Changing a minibinder against acyl-CoA thioesterase

Target, acyl-CoA thioesterase: MDRHAGADGHDITFRSRRWVRPEDLNANGSLFGGSLLRWIDEEAAIYAILQLGNPRAVTKFISEIDFVSSAVQGDLIEMGLRATGFGRTSLTMRAEVRNMVSRRSILAIDRIVFVSLDENGSPVPHGYSTITYDRDRLPRHPAEGSGRPAGG

Starting binder: MSEEKTKEANKAAEELIKYLKENGFVPKTREDRLALMFAVFRIGMKALESSEDGEPVKLKIPIEFV

Predicted starting complex, target first:
Amino acid sequence: MDRHAGADGHDITFRSRRWVRPEDLNANGSLFGGSLLRWIDEEAAIYAILQLGNPRAVTKFISEIDFVSSAVQGDLIEMGLRATGFGRTSLTMRAEVRNMVSRRSILAIDRIVFVSLDENGSPVPHGYSTITYDRDRLPRHPAEGSGRPAGG
Amino acid sequence: MSEEKTKEANKAAEELIKYLKENGFVPKTREDRLALMFAVFRIGMKALESSEDGEPVKLKIPIEFV
Repeated sequence: MDRHAGADGHDITFRSRRWVRPEDLNANGSLFGGSLLRWIDEEAAIYAILQLGNPRAVTKFISEIDFVSSAVQGDLIEMGLRATGFGRTSLTMRAEVRNMVSRRSILAIDRIVFVSLDENGSPVPHGYSTITYDRDRLPRHPAEGSGRPAGG
Repeated sequence: MSEEKTKEANKAAEELIKYLKENGFVPKTREDRLALMFAVFRIGMKALESSEDGEPVKLKIPIEFV
């Protein structure tokens, strides 16, 4: 009784969702107004910052973009991101946006590359090779004070 | 034929980016790069809308941001 997820349903996890609103369409009704594109860019950046532990992570490169289908006002859409490679100073990921209800693909980006930068804008090693969804790579809360006093 | 429309769309995107650069649009900030991506996305969406079969359109982003 093994239930195994199929390759087409489980190679990426969709964790962000939004309604398609008039602001996401141009005046002519074309998809990908400024606010929708900004959402995609922001979600990819947030994902990369979480993976690299560095709020200075920036997009270096975006590969091919597959424009598969459109969306209309009122659709629920979702975006999935998955790291596919960790370099010394970089992170490569795949992105897909789809209709949440029908699962029809809207667009896909095979490779988005982010680079971890220091204060001077130079690439800096990050030391990671696995995906996280926790805050473990971000600064710890300073309220975790000193450990137990000696002599107890 | 759909391959020809994809090639035309990619050529249009490359020419648009070249034209913008020649006219002083140099993408140095995240906002500049978003504006450029917006123009490229519009070309991709227009090409998709022009496809009778709704076949996917692959466009490249020819600019490195860092």

All structures and outcomes here are a computer model's view of the interface, not laboratory measurements.

Design 1. In the starting binder, Arg30 forms a salt bridge with target Asp41 but lies near the like-charged target Arg38. Binder loop residues Glu64 and Val66 touch target Phe61 and Lys60, respectively. What do Arg30Glu, Glu64Ser and Val66Arg do together?

Prediction: The modelled interface deteriorates, and the binder can no longer be placed reliably. Glu30 might repel target Asp41, but the three changes cannot be separated. The starting binder remains the working design.

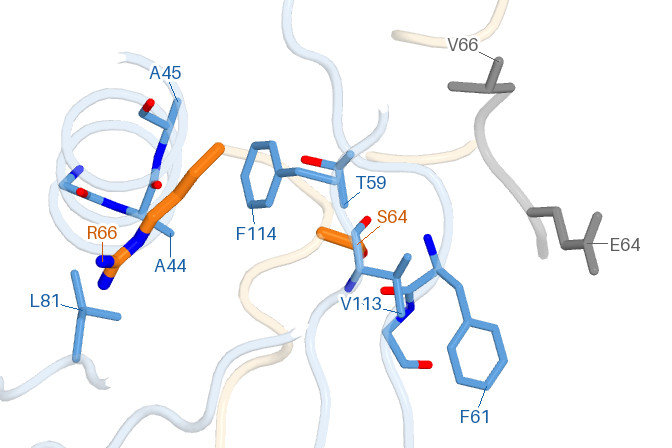
Val66Arg and Glu64Ser overlaid on the earlier pose, with old side chains gray, new ones orange and target residues, including Thr59, Phe61 and Ile62, blue. Only one of the repeated predictions is pictured each time, with dashes for its possible hydrogen bonds; the text follows the consensus of the predictions, so the two can differ.

Design 2. Leu59, on the binder's strand, makes a backbone hydrogen bond with target Ile65 and rests against target Phe67. How does Leu59Ser fare?

Prediction: It is inferior by the score, and its position on the target is uncertain. Small, polar serine probably cannot provide the hydrophobic support that holds the two strands together.

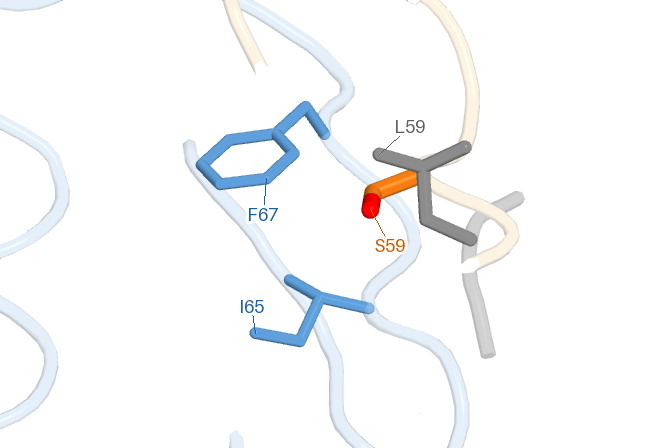
Leu59Ser with target Ile65 and Phe67.

Design 3. Phe38, in the binder's second helix, lies against Gly33, Gly34 and Leu37 of a target helix. What follows from Phe38Glu?

Prediction: The modelled interface improves greatly, and this becomes the working design. Glu38 touches only target Gly34, while binder Lys58 gains a salt bridge to target Asp110 and binder Leu59 a backbone hydrogen bond to target Glu64. An acid may suit the neighborhood of target Arg38 better than a bulky ring, although no salt bridge between them appears in this design.

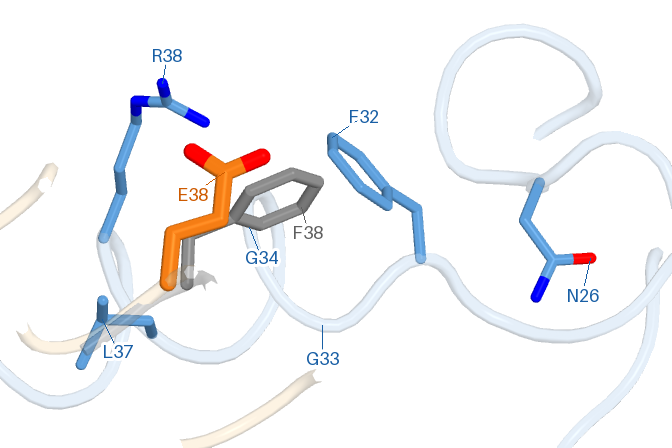
Phe38Glu beside target Gly33, Gly34, Leu37 and Arg38.

Design 4. Binder strand residue Val57 pairs its backbone with that of target Phe67. What is the effect of Val57Ala?

Prediction: Predicted affinity is much lower, though the hydrogen bond survives and binder Phe65 gains contact with target Phe61. The contacts do not explain the loss; perhaps valine's branched side chain stabilizes the strand better than alanine's methyl group.

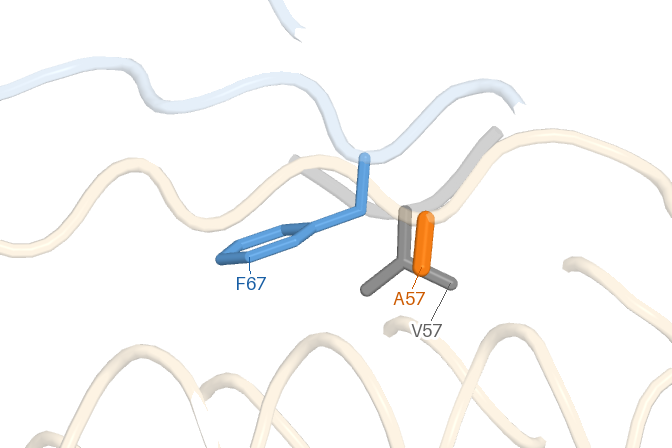
Val57Ala next to target Phe67.

Design 5. In the binder's second helix, Asp32 has no lasting target contact, Arg33 pairs with target Asp41 and touches Thr59, and Leu48 covers target Phe67, Val68 and Ser69. How do Asp32Glu, Arg33Tyr and Leu48Tyr fare together?

Prediction: The combination is inferior by the score. Glu32 still has no steady partner, and Tyr33 keeps target Thr59 but loses the salt bridge. Tyr48 retains leucine's contacts and adds a hydrogen bond to the backbone of target Val68, while binder Phe65 leaves target Ile62. The losses may outweigh the new bond, but no single change can be blamed.

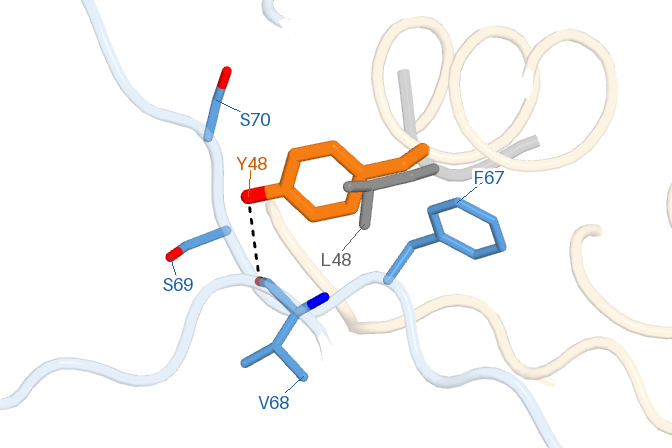
Leu48Tyr with target Phe67, Val68, Ser69 and Ser70.

Design 6. Binder Val57 meets target Phe67 through a backbone hydrogen bond. What does Val57Leu do?

Prediction: The modelled interface deteriorates. Leu57 keeps the bond and also presses against Phe67, while binder Arg30 comes close to the like-charged target Arg38. Neither leucine nor alanine branches at the beta carbon, so valine's preference for strands could explain both results.

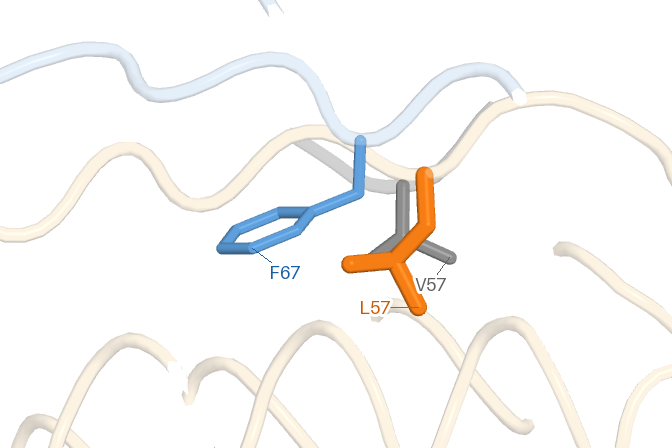
Val57Leu beside target Phe67.

Design 7. Binder helix residue Leu34 touches target Leu37 and Asp41. Binder Leu59 pairs with target Glu64 and Ile65 and touches Phe67. Binder loop residue Phe65 contacts target Thr59, Lys60 and Ile62, with a backbone bond to Lys60. What comes of Leu34Ala, Leu59Phe and Phe65Tyr?

Prediction: Expected affinity is far lower, and no dependable binding arrangement emerges. Lost packing at position 34 or added bulk at the other sites could contribute, but this design cannot distinguish them.

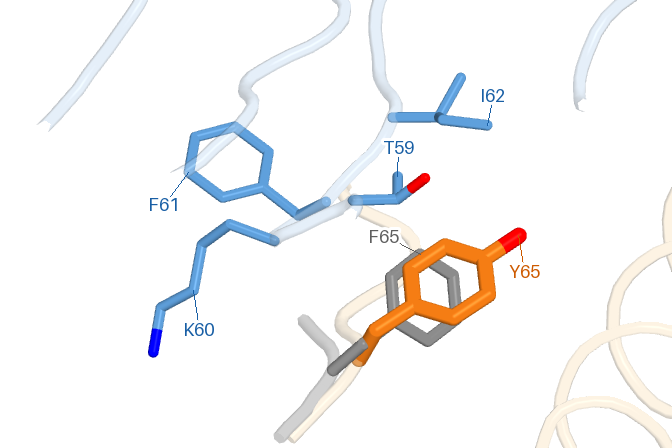
Phe65Tyr with target Thr59, Lys60, Phe61 and Ile62.

Design 8. From the binder's second helix, Phe41 reaches target Gly33, Leu37, Ile65, Phe67 and Leu107. How does Phe41Ala compare?

Prediction: It is inferior by the score. Ala41 no longer reaches Ile65 or Leu107. Binder Leu34 also loses target Leu37, and binder Leu59 its bond to target Glu64. Removing the ring probably leaves a hydrophobic pocket underfilled.

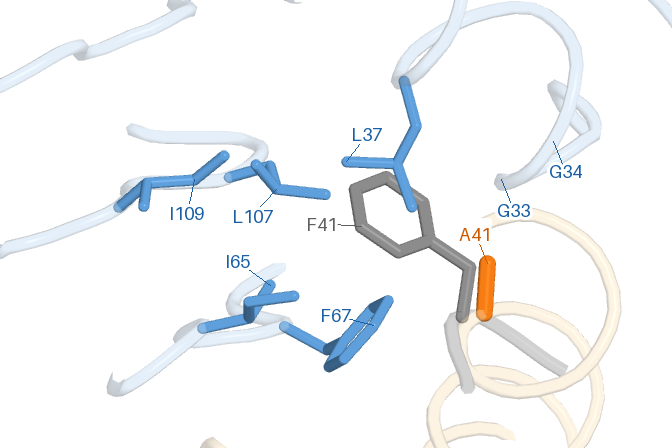
Phe41Ala among target Leu37, Ile65, Phe67 and Leu107.

Design 9. Binder Leu59 bonds to the backbones of target Glu64 and Ile65 and leans on Phe67. What happens with Leu59Phe alone?

Prediction: The modelled interface deteriorates sharply. Phe59 keeps the Ile65 and Phe67 contacts but loses the Glu64 bond, and binder Lys58 parts from target Asp110. New contacts from binder Glu49 to target Asn26 and binder Val57 to target Phe67 do not compensate. Taken with serine's result, this suggests a site suited to a medium-sized aliphatic side chain.

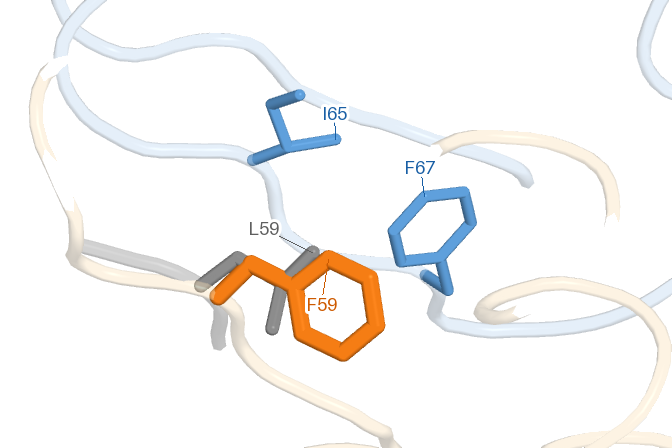
Leu59Phe beside target Ile65 and Phe67.

Design 10. Binder loop residue Ile63 makes a backbone hydrogen bond with target Ile62. What is the outcome of Ile63Ser?

Prediction: Computed affinity is much lower. Ser63 holds no persistent contact, and binder Arg33, Met37 and Lys58 lose target Thr59, Ile62 and Asp110, respectively. Meanwhile binder Arg42, Met45 and Ile61 gain target Phe32, Ser70 and Ile62. Serine may loosen the loop and let the interface shift, since even a backbone bond can depend on the side chain.

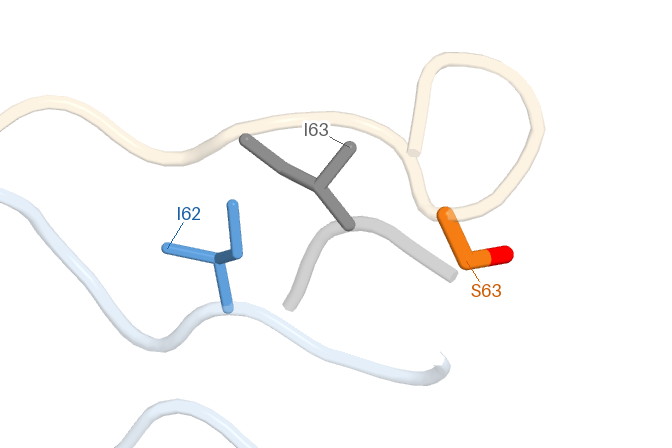
Ile63Ser with target Ile62.

Design 11. On the binder's strand, Lys58 forms salt bridges with target Asp66 and Asp110. How does Ile in its place, Lys58Ile, fare?

Prediction: Predicted affinity is essentially unchanged, and the working design keeps lysine. Ile58 lies against target Glu64 and Asp66 without salt bridges. Its packing and strand preference may offset the lost charge attraction.

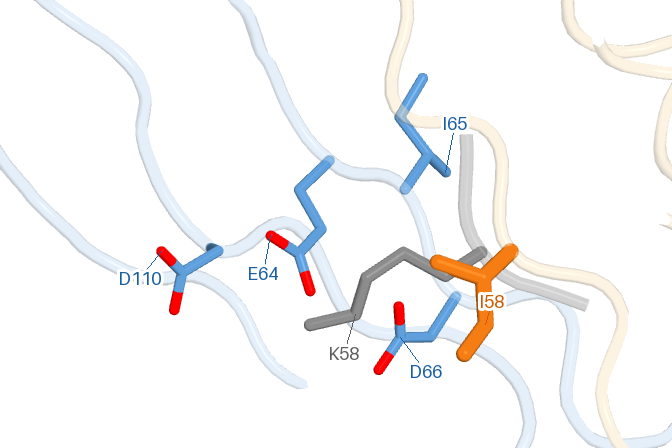
Lys58Ile near target Glu64, Asp66 and Asp110.

Design 12. The ring of binder Phe41 sits among target Gly33, Leu37, Ile65, Phe67 and Leu107. What does Phe41Ile do?

Prediction: The modelled interface deteriorates. Ile41 keeps Leu37, Ile65 and Phe67 but misses Gly33 and Leu107. Like alanine, it is nonpolar but seems to lack the reach this pocket requires.

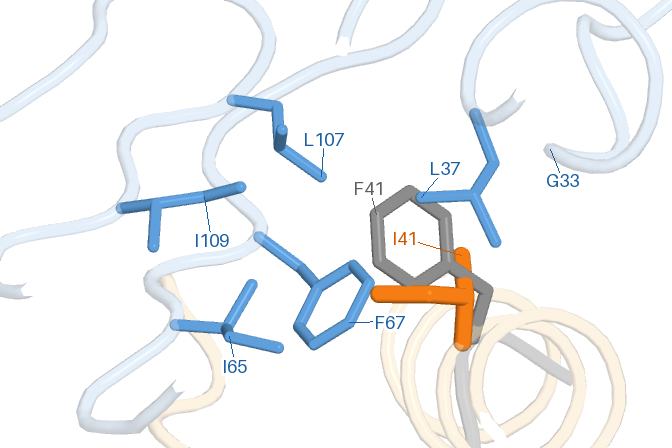
Phe41Ile with target Gly33, Leu37, Ile65, Phe67 and Leu107.

Design 13. Binder Leu48 covers target Phe67, Val68 and Ser69, where a target strand runs into a loop. What follows from Leu48Ser?

Prediction: By the score, the design is inferior. Ser48 trades that packing for a hydrogen bond to the backbone of target Phe67. Nonpolar coverage appears to be worth more here than the polar bond.

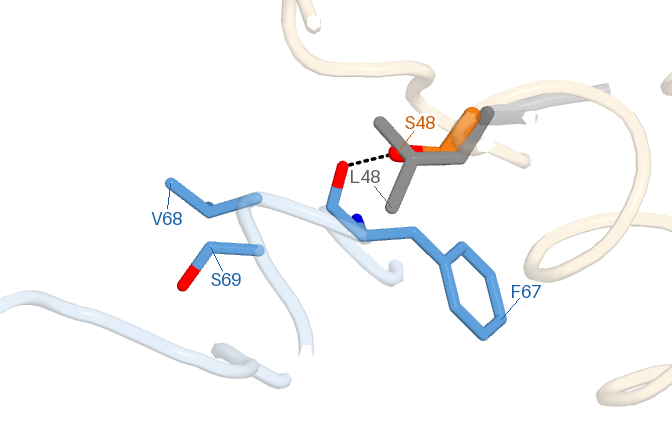
Leu48Ser beside target Phe67, Val68 and Ser69.

Design 14. Gly44, in the binder's second helix, only grazes target Phe67. What is the effect of Gly44Ala?

Prediction: Modelled affinity is lower. Ala44 now rests on Phe67, binder Phe41 exchanges target Ile65 for Leu36, and binder Lys58 loses its salt bridge to target Asp66. Despite some new contacts elsewhere, the added methyl group may wedge a close fit apart.

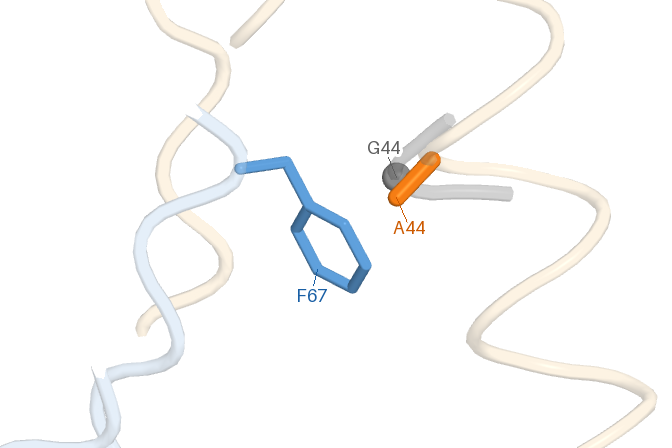
Gly44Ala next to target Phe67.

Design 15. Lys60, just past the binder's strand, makes only faint contact with target Ser63 and Glu64. How does Lys60Arg compare?

Prediction: It is superior by the score and joins Phe38Glu in the working design. Arg60 lies along target Glu64 and forms a salt bridge with Asp66. Binder Lys58 loses its salt bridges, binder Leu59 loses its bond to target Glu64, and binder Arg30 nears target Arg38. Arginine's longer reach and broad charged group may suit this acidic surface enough to outweigh those costs.

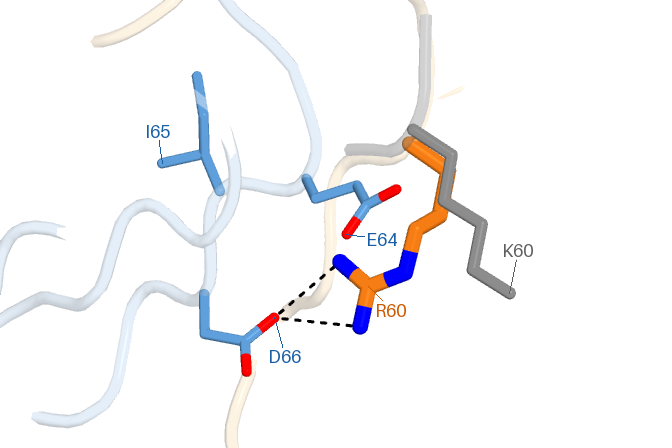
Lys60Arg with target Glu64, Ile65 and Asp66.

Design 16. Binder Lys58 now simply touches target Asp66, binder Leu59 bonds to target Ile65 and contacts Phe67, and binder Ile63 bonds to target Ile62. What do Lys58Arg, Leu59Ile and Ile63Glu do together?

Prediction: The modelled interface improves, and all three enter the working design. Arg58 forms salt bridges with target Glu64, Asp66 and Asp110. Ile59 keeps leucine's contacts and restores the backbone bond to target Glu64. Glu63 gives up target Ile62 but touches Phe61 and pairs with Arg111, partners that serine did not find. Binder Phe41 also reaches target Ile40 and binder Ile61 bonds to target Ser63, while binder Arg30 and Arg33 lose salt bridges to target Glu42 and Asp41. Better charge matching and a strand-favoring isoleucine are plausible reasons, though no change is isolated.

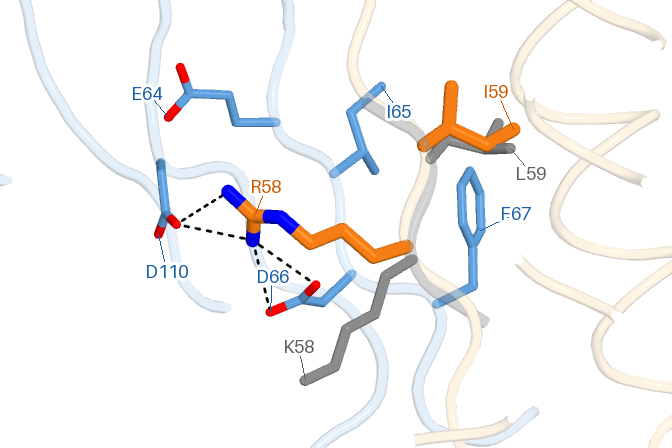
Lys58Arg and Leu59Ile with target Glu64, Ile65, Asp66, Phe67 and Asp110.

Design 17. Thr6, in the binder's first helix, has no regular contact with the target. What happens with Thr6Val?

Prediction: Predicted affinity is far lower, so threonine stays. Val6 likewise sits away from the target, and binder Glu49 gains a hydrogen bond to target Asn26. These contacts leave the drop unexplained; an effect on the binder's own fold is possible.

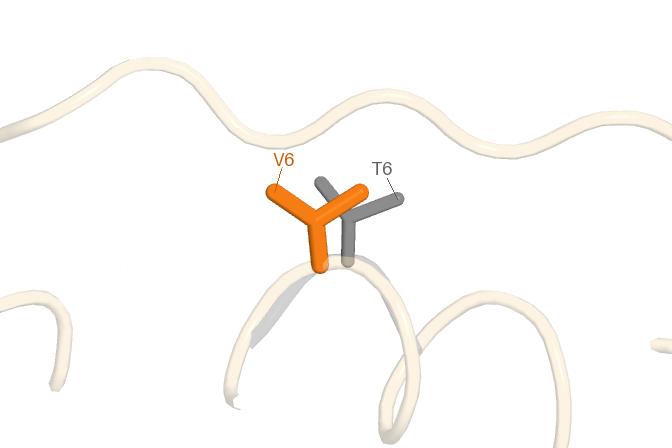
Thr6Val, with no target residue near enough to be drawn.

Design 16 is the best overall, far superior to the start by the score. It carries Phe38Glu, Lys58Arg, Leu59Ile, Lys60Arg and Ile63Glu, and its interface is predicted with confidence.

Final binder: MSEEKTKEANKAAEELIKYLKENGFVPKTREDRLALMEAVFRIGMKALESSEDGEPVRIRIPEEFV

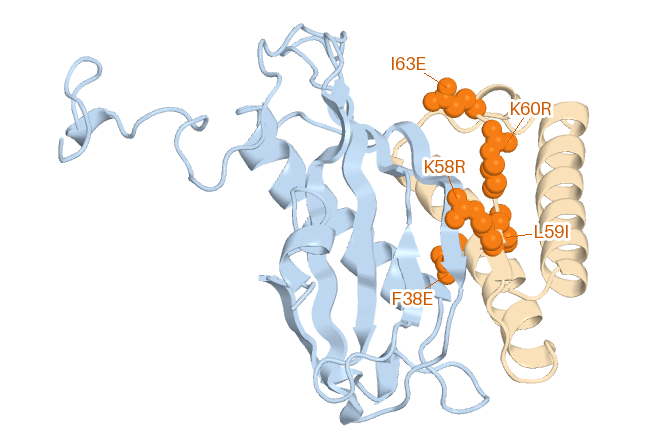
The final complex, with the target pale blue, the binder pale orange and side chains that differ from the start as orange spheres.

The predictions favor a binder that covers the hydrophobic patch around target Leu37, Ile65 and Phe67 with a helix and a strand. On the binder's helix, that means a large ring at position 41, leucine at 48 and glycine at 44, with Leu34, Met37 and Met45 adding packing. On its strand, valine at 57 and leucine or isoleucine at 59 support backbone pairing with target Glu64, Ile65 and Phe67.

Around this core, they favor complementary charges. Binder Glu38 pairs with target Arg38 in the final model, binder Arg30 with target Asp41, and binder Glu63 with target Arg111. Binder Arg58 faces target Glu64, Asp66 and Asp110, though isoleucine does about as well as lysine there. Arginine is also preferred at binder position 60, although its contacts do not persist in the final model.

The predictions disfavor shrinking binder Phe41, enlarging Gly44, placing serine at 48, 59 or 63, phenylalanine at 38 or 59, or alanine or leucine at 57. Even away from the interface, they favor keeping binder Thr6 over valine.